Substitutions in a minibinder against nucleoside diphosphate kinase

The target was nucleoside diphosphate kinase from an unclassified member of Candidatus Nanohaloarchaea.

Target sequence: MSNNVEQVERTFVAVKPDAVKRGLVGEITKRFEDAGFKICGMKMVQATDQLLEQHYEEHVDKPFYEGLADYMKEGPIVGMVLEGVHAAENIRKIVGDTSAKDAHPSTIRGQYGHMSMDYADEAGRLYKNLVHASEPGEQEREIEIWFEEKELHDYQTAHEEETR

Starting binder sequence: HYFYFTYDDFYRFKGAGPDEQRQIIEEIKQDFRLDLEADEGEDLTPRQERRRRRYRRKLAELEAANNPPQAQYVLAAMLDF

Predicted starting complex, target first:
Amino acid sequence: MSNNVEQVERTFVAVKPDAVKRGLVGEITKRFEDAGFKICGMKMVQATDQLLEQHYEEHVDKPFYEGLADYMKEGPIVGMVLEGVHAAENIRKIVGDTSAKDAHPSTIRGQYGHMSMDYADEAGRLYKNLVHASEPGEQEREIEIWFEEKELHDYQTAHEEETR
Amino acid sequence: HYFYFTYDDFYRFKGAGPDEQRQIIEEIKQDFRLDLEADEGEDLTPRQERRRRRYRRKLAELEAANNPPQAQYVLAAMLDF
């Protein structure tokens, strides 16, 4: 039978260039920490073509990829590795629905955005949505792409007995 | 045969009336099913195994969607990069 240790996992988050330019790194990070997630790694990175080709390996040959890669290279991102119970699933709930217009107002995208895919398409613009969070099952691969093991840290937070 | 949901697919869905939307949802489910069936019994690489797991999850989410608005949420998430 699995116990809570097996459900404790890490996931990857990237604060995308639009959110970094808006000065939202602190607000977004706070949302995850407020929910009791532990920061195991955190760094500002200028994405390279090599990193993006690995991260988006399933999309590199699609017509929209150039625009996506340009977006992710518009400025630095802040990558994070977060640890907690059902981290991949729960972090995505905090982030909110893909379209900010449809995202619950309590989520990151709902609180800090109002853009929709419809508007971006009609305006001839790439849809930008503040934050990337790994889909469940993809987090280990994405962590390995963006972080070296030496950049990940084990430590005990003061609240783990209360939040796990 | 590798089904790939695109922005064009999404906007075709959104521009359709409810009955056509239901048909598009069933077409997408069937595309996922065919890809999963084609992988049965094959020796898959780690990348192919990850894709198979992702496809099974997306198919299950679409099968759980009870109407076009719920399915739209699932479809939009496929374009969340």

All structures and changes in binding described here came from computation, not from experiment.

The first mutant combined Y11F and R57E and was predicted to destabilize the complex relative to the starting design, which remained the reference. Binder Tyr11 had hydrogen-bonded to the backbone of target Met117, and binder Arg57 had rested against target Pro136. The mutant could not be placed reliably, so the missing hydroxyl and the new negative charge near an acidic stretch of the target were only possible causes.

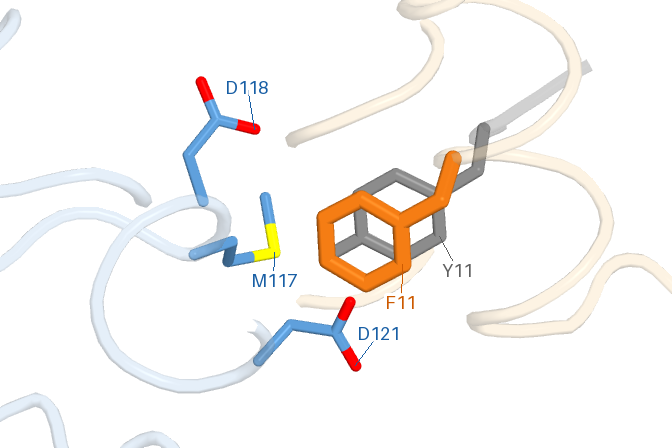
Y11F beside target Met117, Asp118 and Asp121, with the old side chain in gray, the new one in orange and target residues in blue. In every panel, a dashed line is a polar contact in that particular model; the description keeps to bonds found in a majority of the models.

Y11H, R50L and A76L together were expected to give a much weaker binder. The substitutions removed the binder's Tyr11 and its Arg50, which had formed a salt bridge with target Glu57, and enlarged a small side chain beside target Thr98. No dependable model of the complex emerged to show which change mattered.

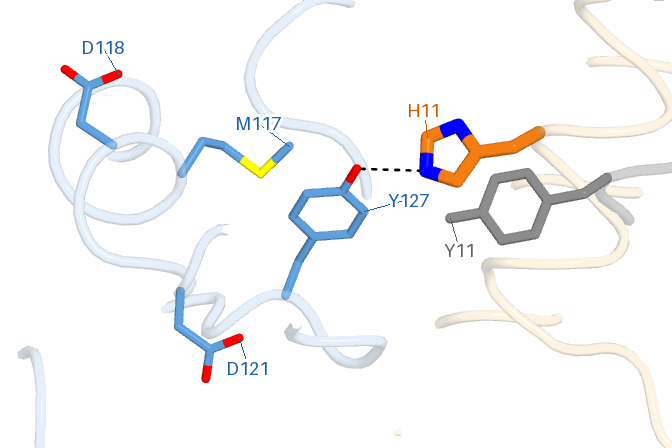
Y11H with target Met117, Asp118, Asp121 and Tyr127.

A77S left the predicted stability essentially unchanged and was not kept. Ala77, in the binder's fourth helix, had only grazed target Thr98 and Glu135. Serine brushed these and target Arg92 without finding a steady hydrogen bond to any of them.

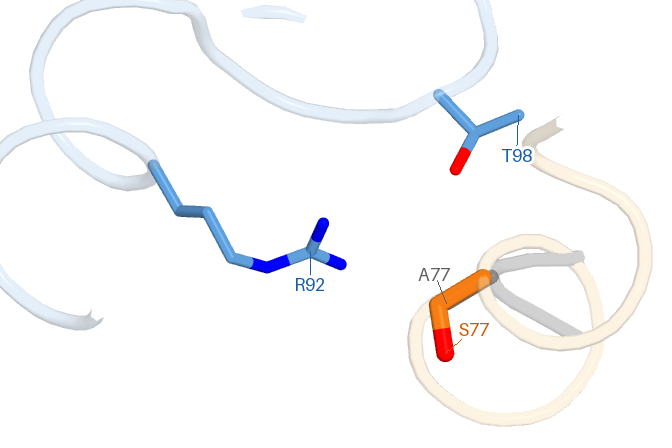
A77S near target Arg92 and Thr98.

With D8S, the design was expected to bind about as well as before, and the reference stayed the same. Neither aspartate nor serine at this position in the binder's first helix made lasting contact with the target.

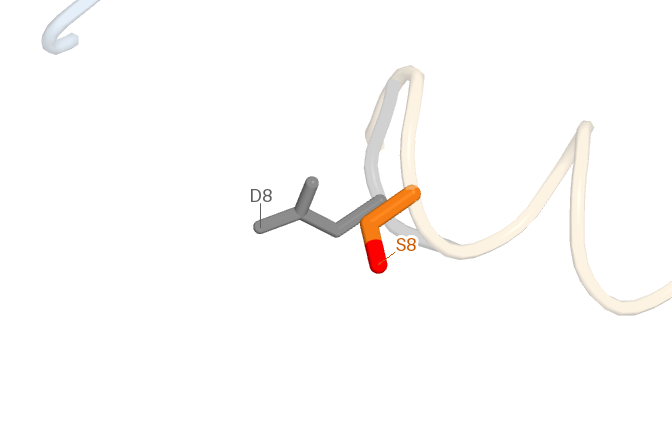
D8S, with no target residue close enough to be drawn.

Q72R was predicted to stabilize the complex, and this mutant became the reference. Gln72, in the binder's fourth helix, had no regular partner on the target, whereas arginine formed salt bridges with target Asp97 and Asp102. Its length and positive charge apparently let it engage an acidic patch that the neutral amide had left unused.

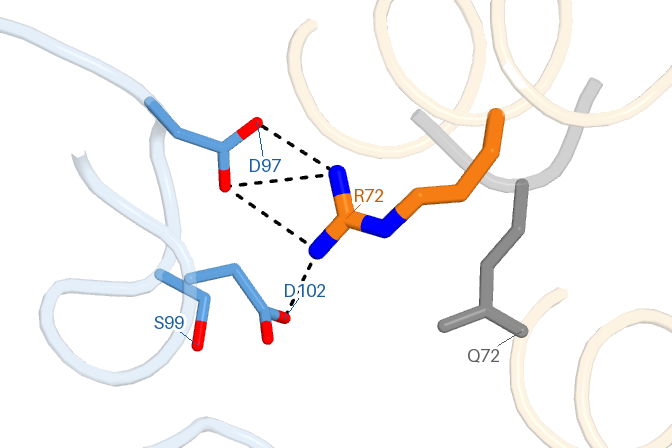
Q72R with target Asp97, Ser99 and Asp102.

The F81I mutant was expected to be a weaker binder. The binder's terminal Phe81 lay against target His59, Phe64 and Leu68, with its backbone hydrogen-bonded to target Tyr56. Isoleucine kept the same partners, so the difference may have been one of fit, with a flat aromatic ring covering this site better than a smaller, branched side chain.

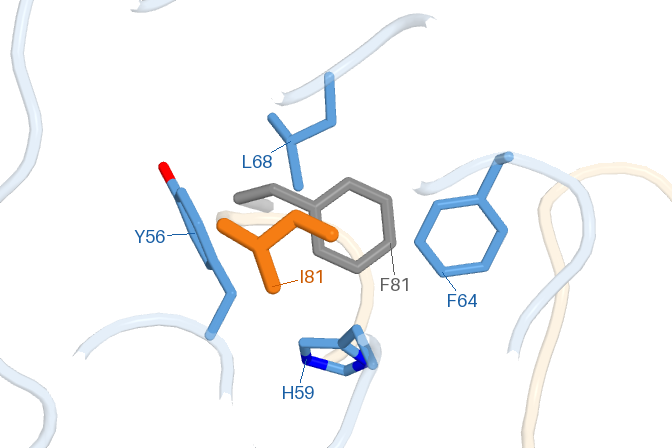
F81I among target Tyr56, His59, Phe64 and Leu68.

Pairing D8S with Q23R gave what was expected to be a stronger binder, and both were carried forward. In the reference, binder Asp8 now sat near target Asp121, and serine may have relieved that repulsion, although it had made no difference alone in the starting design. Binder position 23 had no steady target contact before or after, while binder Tyr4 gained a hydrogen bond to target His59. Neither substitution could be credited separately.

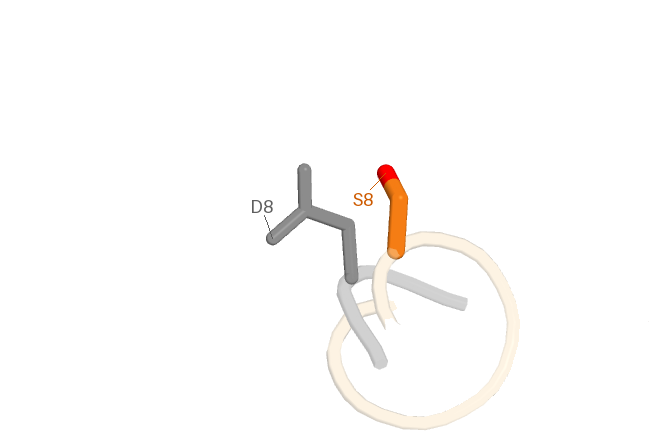
The D8S site, with no target residue within drawing distance.

R51K with the reversion R72Q was predicted to destabilize the complex. Binder Arg51 had formed a salt bridge with target Glu58 that lysine did not maintain, and Gln72 gave up the bridges to target Asp97 and Asp102. Binder Tyr4 also lost contact with target His59 and Phe64. The earlier result for Q72R alone suggested that the reversion accounted for at least part of the loss.

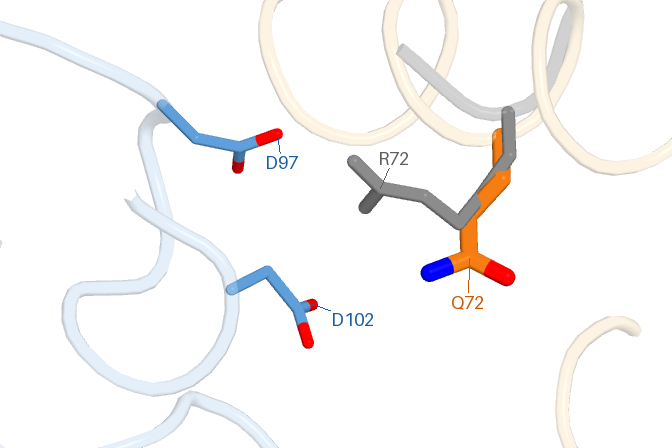
R72Q beside target Asp97 and Asp102.

The next mutant carried Y7Q, Y11R and R53N; it was predicted to stabilize the complex and became the reference. Binder Arg11 formed salt bridges with target Asp118 and Asp121, which tyrosine had merely leaned against. Binder Gln7 stayed against target Met117 and took over the hydrogen bond to its backbone from Tyr11. Position 53 of the binder had no steady partner either way. The first helix thus seemed better matched to this acidic surface, though the substitutions were not tested singly.

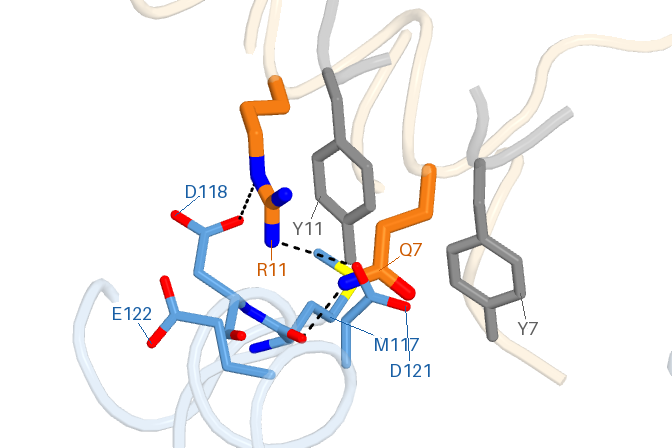
Y11R and Y7Q with target Met117, Asp118, Asp121 and Glu122.

A weaker binder was expected from R51K combined with A76E. Lys51 of the binder again failed to hold target Glu58. Binder Glu76 gained a hydrogen bond to target Ser99, but lost the backbone hydrogen bond that Ala76 had made to target Thr98 and brought a negative charge close to target Asp102. Either substitution could have been responsible.

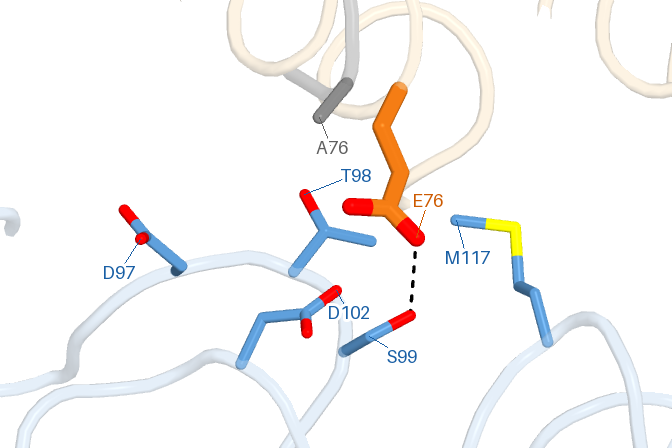
A76E with target Asp97, Thr98, Ser99, Asp102 and Met117.

On its own, A76M was predicted to destabilize the complex. Methionine kept the backbone hydrogen bond to target Thr98 and added contact with target Ser99 and Met117. However, binder Phe10 lost its contact with Met117, and binder Arg51 its bridge to target Glu58. A large side chain here may have displaced its neighbors instead of filling spare room.

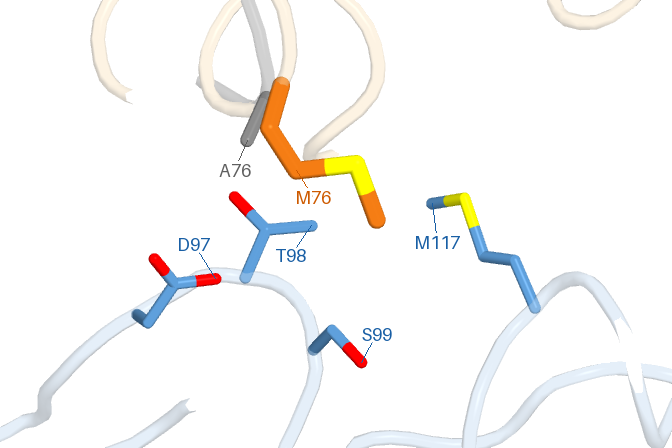
A76M with target Asp97, Thr98, Ser99 and Met117.

Q7A plus L79I made no appreciable difference to predicted stability, and neither was adopted. Binder Ile79 touched target Met117 as leucine had, while Ala7 lost glutamine's contacts with that residue. Elsewhere, binder Tyr4 regained its hydrogen bond to target His59, and binder Lys14 and Arg51 lost their salt bridges. The Gln7 hydrogen bond seemed dispensable, at least in this combination.

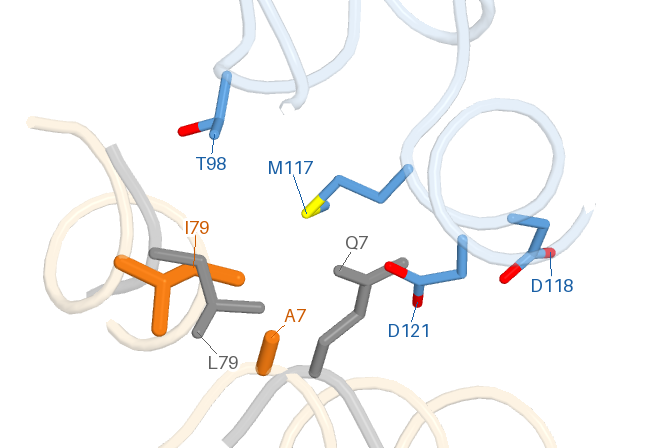
L79I and Q7A with target Thr98, Met117, Asp118 and Asp121.

The mutant with A77G and F81I was expected to bind more weakly. Both positions kept their target partners, although binder Arg54 fitted less closely against target Glu57 and Glu138. The outcome agreed with that of F81I alone. Glycine might also have loosened the binder's fourth helix, but its effect was not isolated.

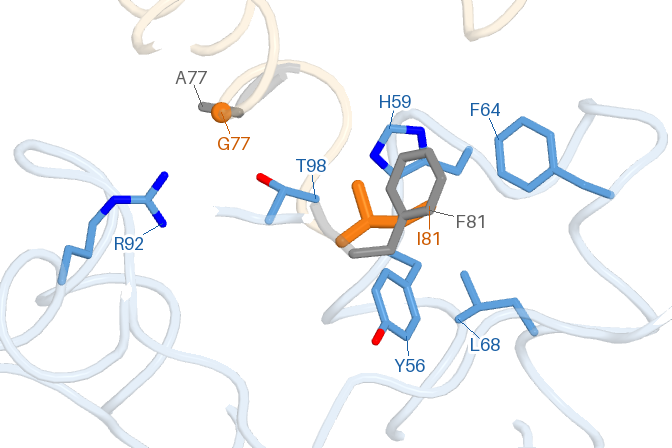
F81I and A77G with target Tyr56, His59, Phe64, Leu68, Arg92 and Thr98.

R50E and Y73A were predicted to destabilize the complex greatly. Binder Arg50 had paired with target Glu57, despite lying near target Arg141, while binder Tyr73 had only skimmed target Asp97. The mutant had no trustworthy bound arrangement, but turning the attraction to Glu57 into a repulsion was a plausible cause.

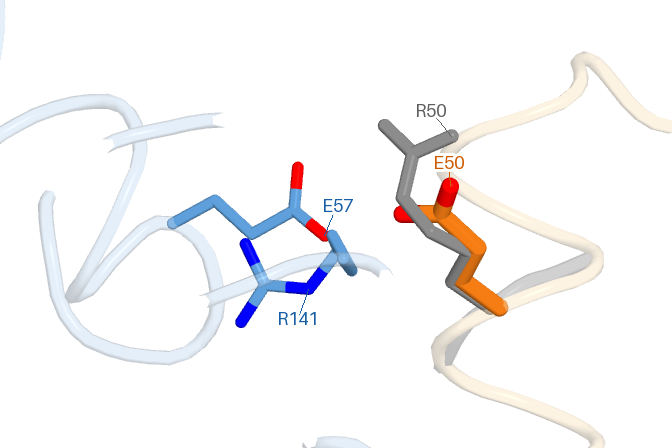
R50E, with the mutant laid onto the reference's pose, beside target Glu57 and Arg141.

Combining R57E with F81L was expected to produce a far weaker binder. In the reference, binder Arg57 had a hydrogen bond to the backbone of target Pro136 and a salt bridge with target Glu138, and glutamate was chemically suited to neither. Leucine meanwhile removed the binder's terminal aromatic ring. Both changes could have hurt, but the mutant's position on the target was too uncertain to tell.

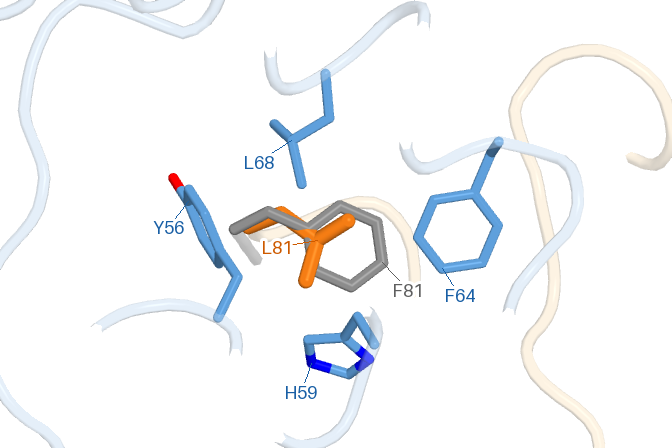
F81L among target Tyr56, His59, Phe64 and Leu68.

For Y4L with R57H, the prediction was a less stable complex. Binder Leu4 still touched target Lys62 but no longer reached target Phe64 as tyrosine had. Binder His57, shorter than arginine and mostly uncharged, lost the contacts with target Pro136, Gly137 and Glu138. Reduced reach at either site may have contributed.

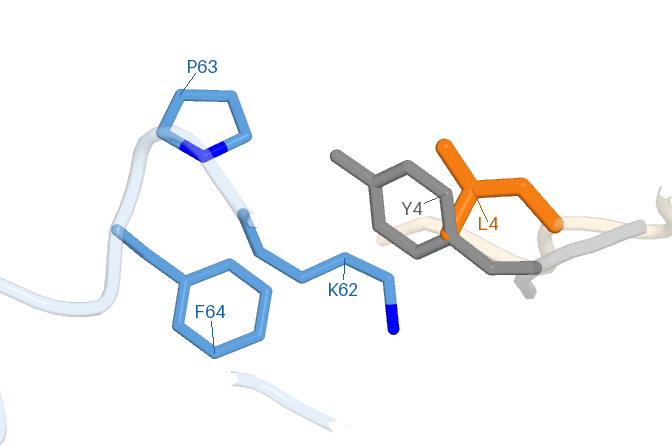
Y4L beside target Lys62, Pro63 and Phe64.

The R50Q and R57G mutant was expected to be a much weaker binder. Binder Gln50 lacked the salt bridge to target Glu57, Gly57 made no lasting contact, and the binder's Arg54 also let go of Glu57. A new bridge from binder Arg47 to that glutamate evidently did not compensate. The third helix appeared to need its positive charges, and glycine may also have made it less rigid.

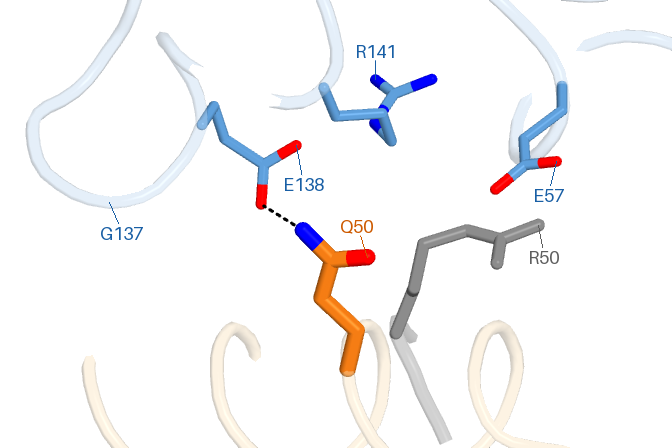
R50Q with target Glu57, Gly137, Glu138 and Arg141.

Y73D together with A77S was predicted to stabilize the complex, and both were kept. The contacts did not explain this. Binder Asp73 placed a like charge near target Asp97, which tyrosine had only grazed, and Ser77 touched the target as lightly as alanine had. The binder also lost the Arg51 bridge to target Glu58 and the Asp80 hydrogen bond to target Thr98.

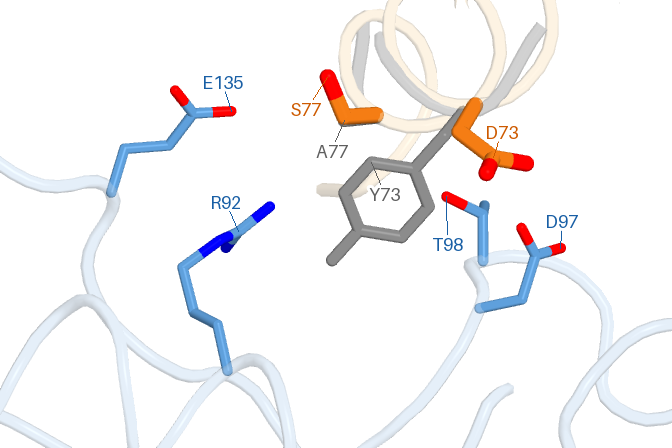
A77S and Y73D with target Arg92, Asp97, Thr98 and Glu135.

This last mutant was the best design overall and was expected to be a far stronger binder than the starting one. It carried Y7Q, D8S, Y11R, Q23R, R53N, Q72R, Y73D and A77S, and its interface was modelled with confidence.

Final binder sequence: HYFYFTQSDFRRFKGAGPDEQRRIIEEIKQDFRLDLEADEGEDLTPRQERRRNRYRRKLAELEAANNPPQARDVLASMLDF

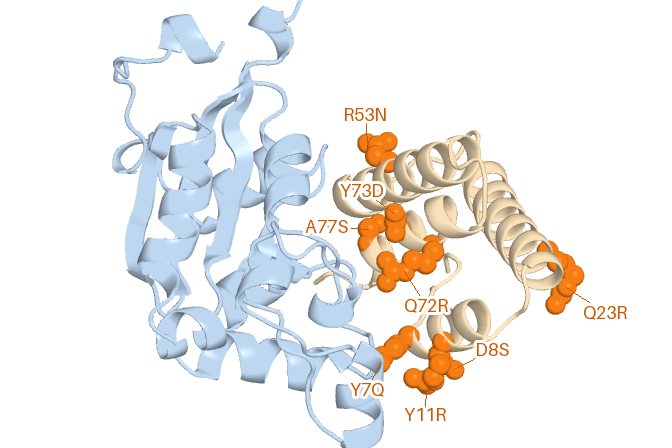
The whole final complex, with the target in pale blue, the binder in pale orange and side chains that differ from the start as orange spheres.

Overall, the predictions favored long, positively charged side chains facing the target's acidic patches. The clearest case was binder Arg72 against target Asp97 and Asp102. Combined substitutions also supported binder Arg11 against target Asp118 and Asp121, and binder Arg50 and Arg57, which joined Arg54 in engaging the target surface around Glu57, Glu58 and Glu138. At the binder's end, the predictions preferred aromatic Phe81 against target His59, Phe64 and Leu68, next to an untested salt bridge from binder Asp80 to target Arg109. Small Ala76 suited the space beside target Thr98, with binder Phe10 and Leu79 resting on target Met117.

The changes to avoid, as far as the predictions showed, were neutralizing or reversing the charges at binder positions 50 and 57, adding bulk at 76 and replacing the ring at 81 with an aliphatic side chain.